An exposed protein surface that mixes aromatic rings, aliphatic side chains and charges sets a binder a chemical problem: it must cover the greasy parts while giving a partner to any polar group it shuts away from water. The surface here belongs to an Imm33-like domain-containing protein from Hymenobacter, and the binder is a 120-residue nanobody. All structures and changes in binding described below come from computational prediction, and none has been measured.

Target sequence: MAGFESFVEAQQQVCAAFDVEWKPFGFDAIVGVSRNLGQVPPTHGLRLVSEQDGVEWFLWSGEYTDADDFFEPVHASHLIERAPKVIRYLALSSGFRFLIDDAGYEDVWFDEALLLP

Starting nanobody: EVQLVESGGGLVQAGGSLRLSCAASGFSISDYWGYWYRQAPGKEREWVAAIRDDGTTKYADSVKGRFTISRDNSKNTVYLQMNSLKPEDTAVYYCNVLRREGLFPSPSYWGQGTQVTVSS

The predicted pose of the binder on its target:
């Protein structure tokens, strides 16, 4: 469908902007999301290093809490409806994080702390 | 207790200048990133400028070259210097701060806003 091609192009543009080799992030990959993802600004994301087959991307909206069930695992395809604006960042490598809002703010940066165990 | 208070708004003629202040009390802004947003009646809120804890700044295209965000950690305050003001800059200006402490950032704080009115 037309939307998939635009997501790939957007991912490639973001990776190029940060000098990251683009590798597709498949829609069947599992991401951790807050229950309210996409419902309130701002939306955050960060990519941790996973030991094996684990979730690397954690995405949330509004305030973070350390509740054990704050993040739920979903296929990345769910983001097409829940939070399409985050998909463009998902091809960034581990260590990257972002913050976006609904008022035009966007920031993407690398955080070495995300690479630590 | 914890507050952010914006000040410095007012009525000014087009081409004029204003300096907004966002003073924090009850906490230190030194580890926070600072932000200014604005909202005109009947319009969506719009991001204006940001300043990181290390002093790095970013601006919306509509204000770049005219507005300057700054911070003074010793006064616990974030500023917005607005020059060459235009009627389209008329809005309530809001200050927001975001703590970058820890792996997952803490909730941010917002001020109540200060009105800026630019007459033609």
């Amino acid at each position: 469908m037309a939307g998939f091609e635009s997501f790939v192009e957007a991912q490639q543009q973001v990776c190029a902007a940060f000098d990251v080799e683009w590798k597709p992030f498949g829609f069947d990959a599992i991401v951790g999301v807050s229950r309210n993802l996409g419902q309130v600004p701002p939306t955050h994301g960060l990519r941790l290093v996973s030991e094996q087959d684990g979730v690397e991307w954690f995405l949330w909206s509004g305030e973070y809490t350390d509740a054990d069930d704050f993040f739920e695992p979903v296929h990345a395809s769910h983001l097409i409806e829940r939070a399409p604006k985050v998909i463009r960042y998902l091809a960034l490598s581990s260590g990257f994080r972002f913050l976006i809002d609904d008022a035009g703010y966007e920031d993407v940066w690398f955080d070495e702390a995300l690479l630590l165990p | 207790e914890v507050q952010l208070v914006e000040s410095g708004g007012g009525l000014v003629q087009a081409g004029g200048s204003l300096r907004l202040s966002c003073a924090a009390s009850g906490f230190s802004i030194s580890d926070y990133w600072g932000y200014w947003y604005r909202q005109a009646p009947g319009k969506e809120r719009e991001w204006v400028a940001a300043i990181r804890d290390d002093g790095t700044t970013k601006y919306a295209d509509s204000v770049k070259g005219r507005f300057t965000i700054s911070r003074d950690n010793s006064k616990n305050t974030v500023y917005l210097q607005m020059n060459s003001l235009k009627p389209e800059d008329t809005a309530v200006y809001y200050c927001n701060v975001l703590r970058r402490e820890g792996l997952f950032p803490s909730p941010s704080y917002w001020g109540q806003g200060t009105q800026v009115t630019v007459s033609s």

Residues are numbered sequentially along each chain, without an antibody numbering scheme. Every swap is in the binder, and each variant is built on and compared with the current lead, initially the starting nanobody.

What does R100Y do in CDR3?

Result: Predicted affinity is much higher, and this variant becomes the current lead. The binder's Arg100 lies against target Trp109 but brings its positive charge close to target Arg97. Tyr100 keeps the tryptophan contact and rests against the arginine too. The gain probably comes from replacing repulsion with a neutral ring, whose face suits a neighboring cation.

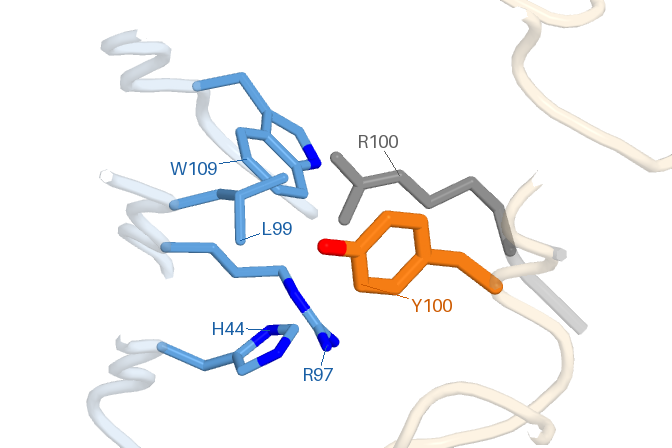
R100Y near target His44, Arg97, Leu99 and Trp109, with the old side chain gray, the new one orange and target residues blue. These views use one predicted model apiece and draw its polar contacts as dashes; the discussion ignores those that don't recur across predictions.

How does L98W, also in CDR3, fare?

Result: Predicted affinity is about the same, so the swap is not kept. The binder's Leu98 only grazes target His44 and Leu99, and Trp98 merely brushes Leu99. The larger ring seems to be tolerated without finding much to cover.

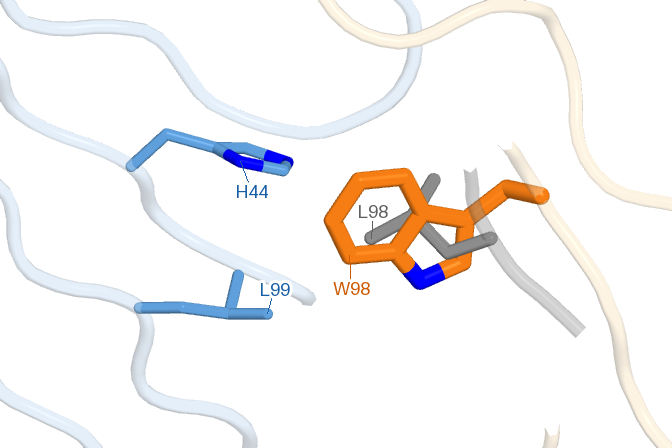
L98W beside target His44 and Leu99.

What happens with L103W, further along the loop?

Result: The variant has lower predicted affinity and is dropped. Like leucine, the binder's Trp103 hydrogen-bonds through its backbone to target Arg97. It adds contacts with target Leu48 and Leu114 and a hydrogen bond to the backbone of target Ala113, while binder Trp47 loses touch with target Gly104. The local gains do not explain the decline, though fitting the large ring may disturb the interface elsewhere.

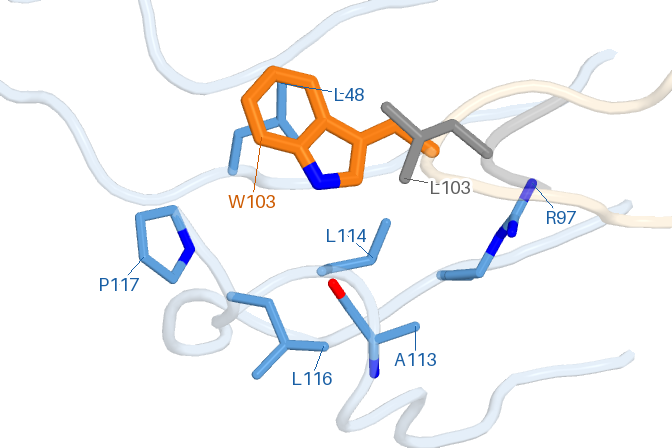
L103W among target Leu48, Arg97, Ala113 and Leu114.

What about P107Y, near the end of CDR3?

Result: Predicted affinity falls, and proline stays. The binder's Pro107 is in faint contact with target Glu63, whereas Tyr107 finds no lasting partner, although binder Pro105 now meets target His44. The swap may give up proline's restraint on the loop for little return.

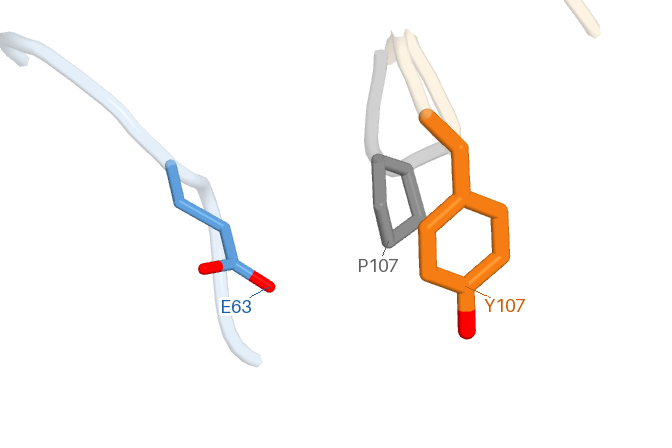
P107Y with target Glu63.

What follows from F104L in the middle of CDR3?

Result: Lower affinity is predicted, so the current lead stands. The binder's Phe104 sits in a hydrophobic cluster of target Leu46, Trp60, Tyr64 and Phe71. Leu104 holds only Tyr64, and a new contact between binder Pro105 and target His44 does not make up the difference. Leucine is greasy, but apparently lacks the reach and flat face this cluster needs.

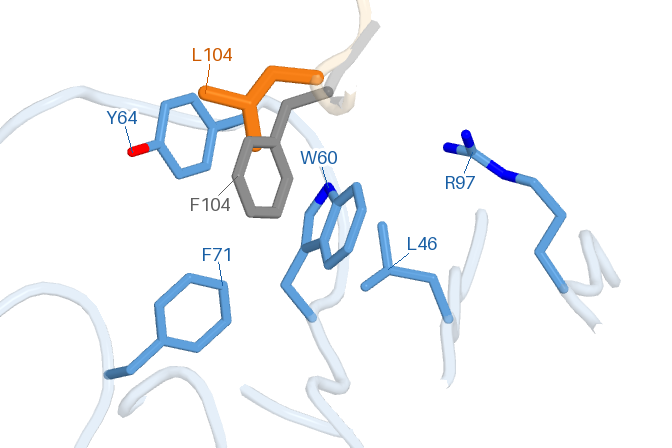
F104L against target Leu46, Trp60, Tyr64 and Phe71.

How does the loop respond to G102S?

Result: Predicted affinity is lower, and the swap is discarded. Glycine and serine at binder position 102 both just skim target Arg97, so the contacts offer no explanation. The loop may need a backbone shape that glycine adopts more easily.

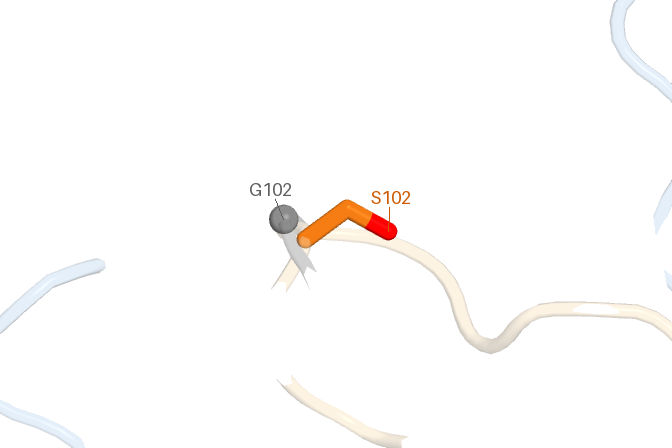
G102S, with no target residue close enough to be drawn.

What does Y100V change?

Result: It lowers predicted affinity, and tyrosine is retained. The binder's Val100 still touches target Trp109 but no longer lies against target Arg97. Binder Gly102 gains a backbone hydrogen bond to that arginine, while binder Arg52 loses contact with target Trp109. Since valine is also neutral, tyrosine's ring appears to contribute something beyond removing a charge.

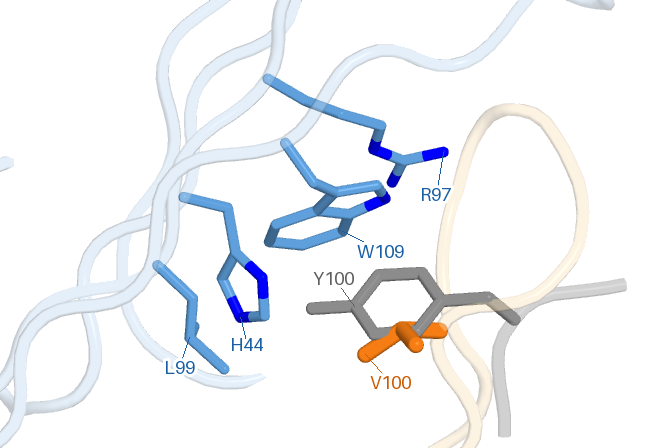
Y100V near target Arg97 and Trp109.

What comes of Y35N + L98W, which pairs a CDR1 swap with one in CDR3?

Result: Together they give lower predicted affinity, and the pair is set aside. The binder's Tyr35 rests against target Tyr105, which Asn35 scarcely reaches, while binder Trp98 settles onto target Leu99. L98W alone made little difference, so suspicion falls on Y35N in this setting, or on the combination.

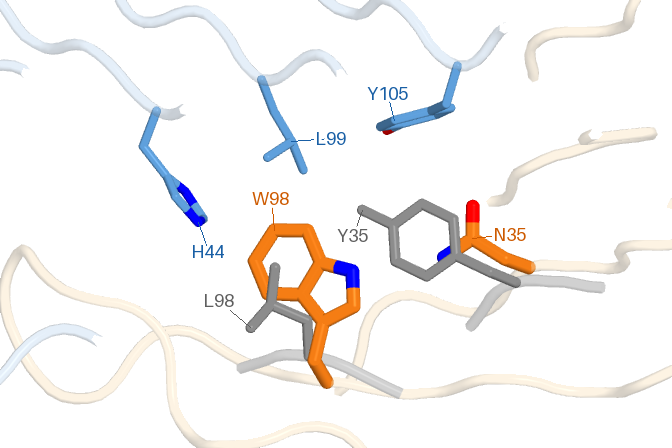
Y35N + L98W with target His44, Leu99 and Tyr105.

How does L98W + P105G turn out?

Result: Predicted affinity rises, and both swaps enter the current lead. The binder's Trp98 lies against target Leu99. Binder Gly105 gives up proline's contact with target Trp60 and only brushes target Tyr64, but its neighbors gain: Tyr100 now touches and hydrogen-bonds to target His44, and Phe104 reaches target Phe58. Glycine may give the loop the room or freedom to seat these rings. L98W alone did not produce this gain, but P105G is untested alone, so it may need the tryptophan.

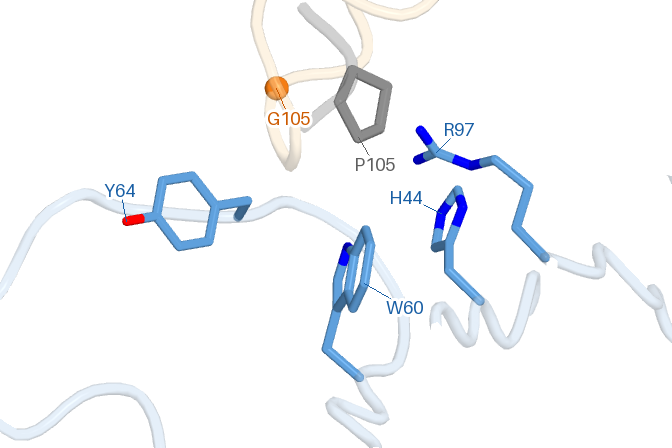
P105G near target His44, Trp60, Tyr64 and Arg97.

What does W98I + G105M do at those same positions?

Result: Affinity is predicted to be lower, and neither swap is kept. The binder's Ile98 hardly reaches target Leu99. Binder Met105 contacts target His44 and makes a backbone hydrogen bond to target Trp60, and binder Leu103 meets target Leu114. However, binder Tyr100 loses its hold on target His44, and binder Phe104 leaves target Phe58. Methionine may be displacing tyrosine from the histidine, though the effects of the two swaps cannot be separated.

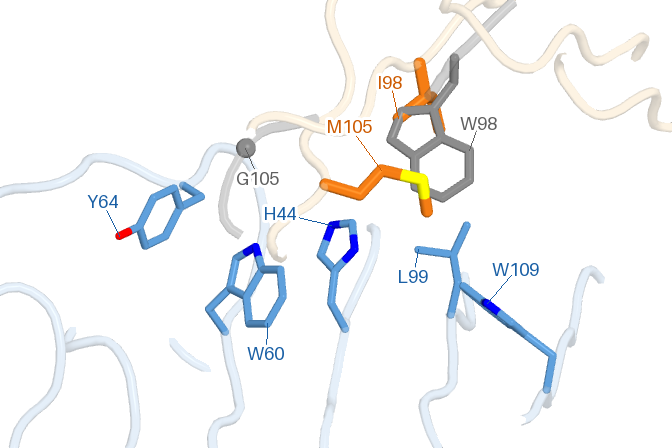
W98I + G105M among target His44, Trp60, Tyr64, Leu99 and Trp109.

What is the effect of F104V?

Result: Predicted affinity drops, and the current lead is unchanged. The binder's Val104 keeps target Trp60 and Tyr64 but loses Leu46, Phe58 and Phe71. The whole nanobody also shifts: its Trp33 moves from target Trp109 to Tyr105, and its Tyr35 leaves target Tyr105 to take over the hydrogen bond to target Asp101 from binder Tyr37. The phenyl ring may therefore help fix the binder's position.

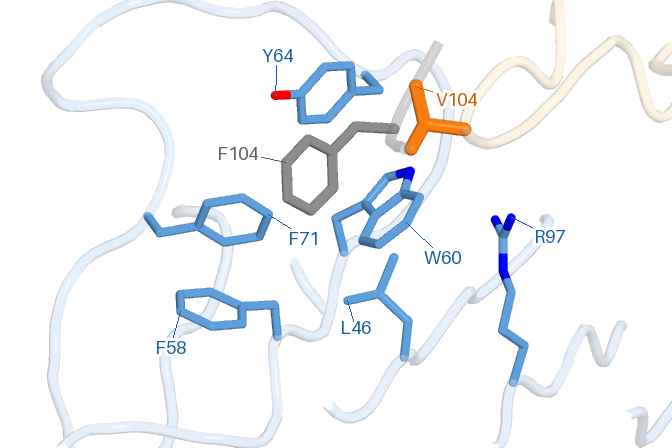
F104V against target Leu46, Phe58, Trp60, Tyr64 and Phe71.

How does F104L behave now that the binder carries Trp98 and Gly105?

Result: Predicted affinity is again lower, so phenylalanine remains. Like valine, the binder's Leu104 keeps only target Trp60 and Tyr64, and the nanobody slides in the same way, with the same exchange of partners by its Trp33, Tyr35 and Tyr37. The altered loop does not seem to relax the need for a ring.

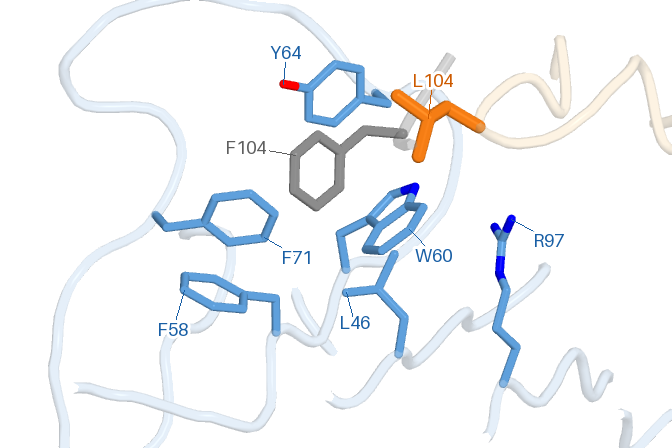
F104L with target Leu46, Phe58, Trp60, Tyr64 and Phe71.

What about Y100L?

Result: This variant is predicted to have lower affinity and goes no further. The binder's Tyr100 hydrogen-bonds to target His44 and nestles among His44, Trp60, Arg97 and Trp109. Leu100 makes only glancing contact with target Arg97, Trp109 and Asp111. Binder Leu103 also loses target Leu48, and binder Phe104 loses target Phe58. Leucine offers neither a ring nor a hydroxyl, which probably leaves this stretch of loop less well seated.

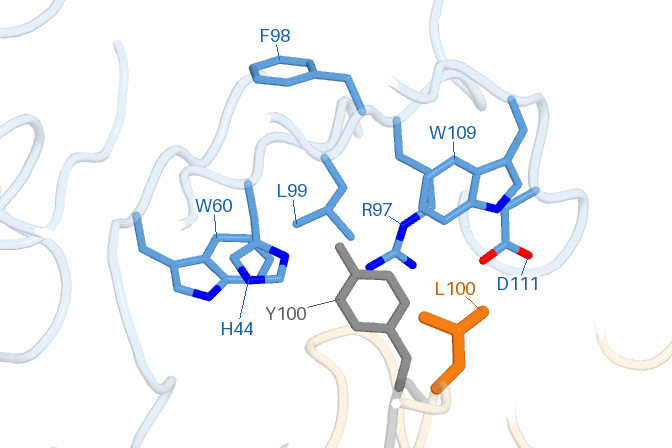
Y100L among target His44, Trp60, Arg97, Trp109 and Asp111.

What does Y35N do to the current lead?

Result: Predicted affinity is far higher, and the swap is carried forward. The contacts do not account for this. The binder's Asn35 scarcely meets target Tyr105, which Tyr35 lay against, while binder Arg52 loses target Trp109 and binder Leu103 loses target Leu48. This variant differs from the earlier Y35N + L98W only by P105G, so the value of asparagine appears to depend on the state of CDR3.

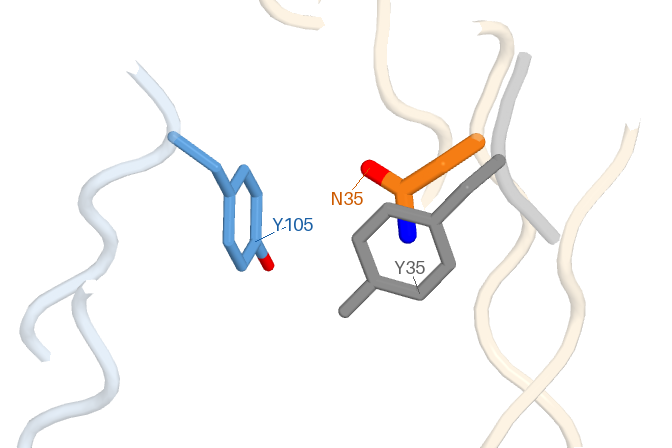
Y35N beside target Tyr105.

How does K58N in CDR2 play out?

Result: Much lower affinity is predicted, and lysine stays. The binder's Lys58 forms a salt bridge with target Asp107 and a hydrogen bond to the backbone of target Glu106. Short, neutral Asn58 makes neither, bonding instead to the backbone of target Ala103, and the nanobody takes a different pose. Lysine's length and charge probably anchor this side of the interface.

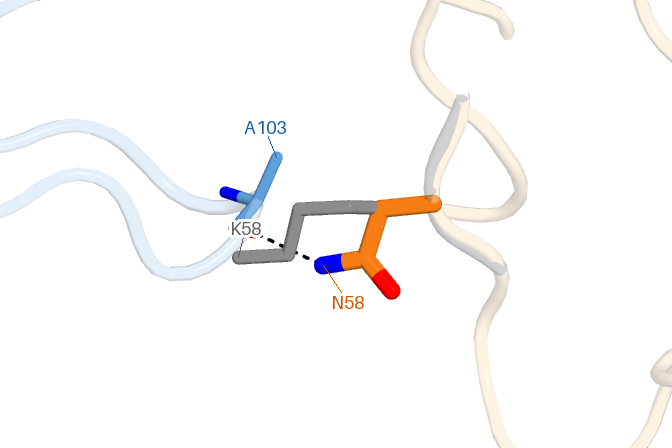
K58N with target Ala103, the old binder laid onto the new pose.

What happens with F104I?

Result: Predicted affinity falls sharply, and the swap is rejected. Of the target's hydrophobic cluster, the binder's Ile104 retains only Tyr64. Binder Arg52 regains target Trp109 and binder Leu103 reaches target Leu114, without making good the loss. Like leucine and valine, isoleucine seems unable to span the space that phenylalanine fills.

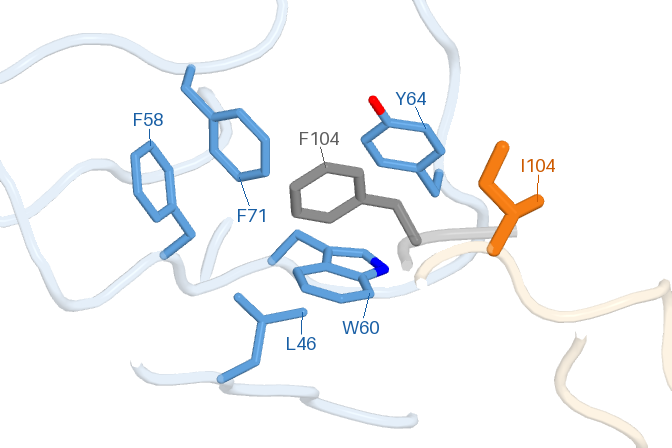
F104I against target Leu46, Phe58, Trp60, Tyr64 and Phe71.

What does N35H bring to CDR1?

Result: Predicted affinity is essentially unchanged, so asparagine is kept. The binder's His35 makes fuller contact with target Tyr105, and binder Leu103 recovers target Leu48, but binder Ala50 loses its own contact with target Tyr105. These changes may cancel. With this CDR3, either polar residue seems to suit the position better than the larger tyrosine.

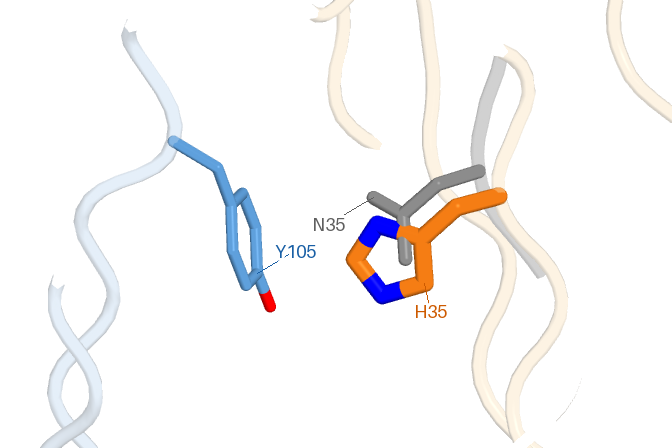
N35H beside target Tyr105.

How does G105L fare in CDR3?

Result: The swap gives far lower predicted affinity, and glycine remains. Where the binder's Gly105 brushes target Tyr64, Leu105 only grazes target Pro42 and His44. Binder Arg52 picks up target Trp109 and binder Leu103 picks up target Leu114, but binder Tyr100 loses its hydrogen bond to target His44. That bond is also absent with proline or methionine at binder position 105, suggesting that a side chain here hinders it.

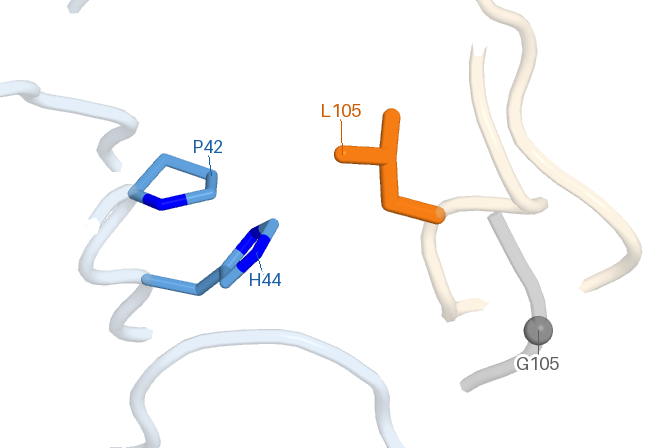
G105L near target Pro42 and His44, the old binder laid onto the new pose.

What does S106Y do one position along?

Result: Predicted affinity is higher, and the variant becomes the current lead. The binder's Ser106 only skims target His44, while Tyr106 spreads across target Pro42, His44 and Leu99. Elsewhere, binder Asn35 closes up to target Tyr105, binder Arg52 hydrogen-bonds to the backbone of target Val108, and binder Leu103 regains target Leu48. The ring probably helps by covering a largely nonpolar patch beyond serine's reach.

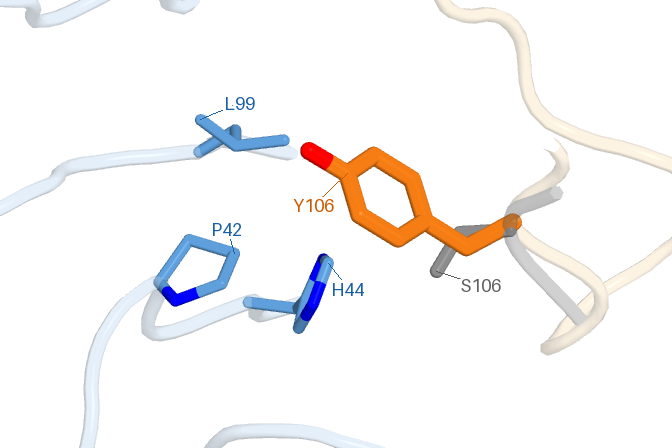
S106Y against target Pro42, His44 and Leu99.

The best design overall carries Y35N + L98W + R100Y + P105G + S106Y. Its predicted affinity is far higher than that of the starting nanobody, and its interface is modelled with confidence.

Final nanobody: EVQLVESGGGLVQAGGSLRLSCAASGFSISDYWGNWYRQAPGKEREWVAAIRDDGTTKYADSVKGRFTISRDNSKNTVYLQMNSLKPEDTAVYYCNVWRYEGLFGYPSYWGQGTQVTVSS

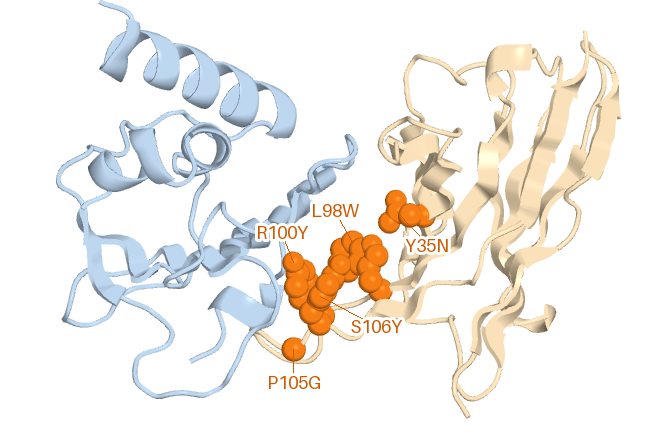
The final complex, with the target pale blue, the binder pale orange and the side chains that differ from the start shown as orange spheres.

So what does this target want from a binder?

The predictions favor well-placed aromatic rings in CDR3: Phe104 in the cluster of target Leu46, Trp60, Tyr64 and Phe71; Tyr100 against target Arg97 and Trp109, hydrogen-bonded to target His44; and Tyr106 over target Pro42, His44 and Leu99. Binder Trp98 covers target Leu99, Tyr105 and Trp109, though it brings no clear gain alone. Around these rings, the binder does best with glycine at 102 and 105, leucine at 103 and proline at 107.

Outside CDR3, the predictions favor the long, positive Lys58 facing target Asp107, and asparagine or histidine at binder position 35 once Trp98 and Gly105 are present. Binder Arg52 also pairs with target Asp107, binder Tyr37 hydrogen-bonds to target Asp101, and binder Trp47 makes a backbone bond with target Ala103, but these positions are not varied.

The things to avoid are a positive charge beside target Arg97, aliphatic replacements at binder positions 100 and 104, bulk at binder position 105, and loss of the salt bridge from binder Lys58.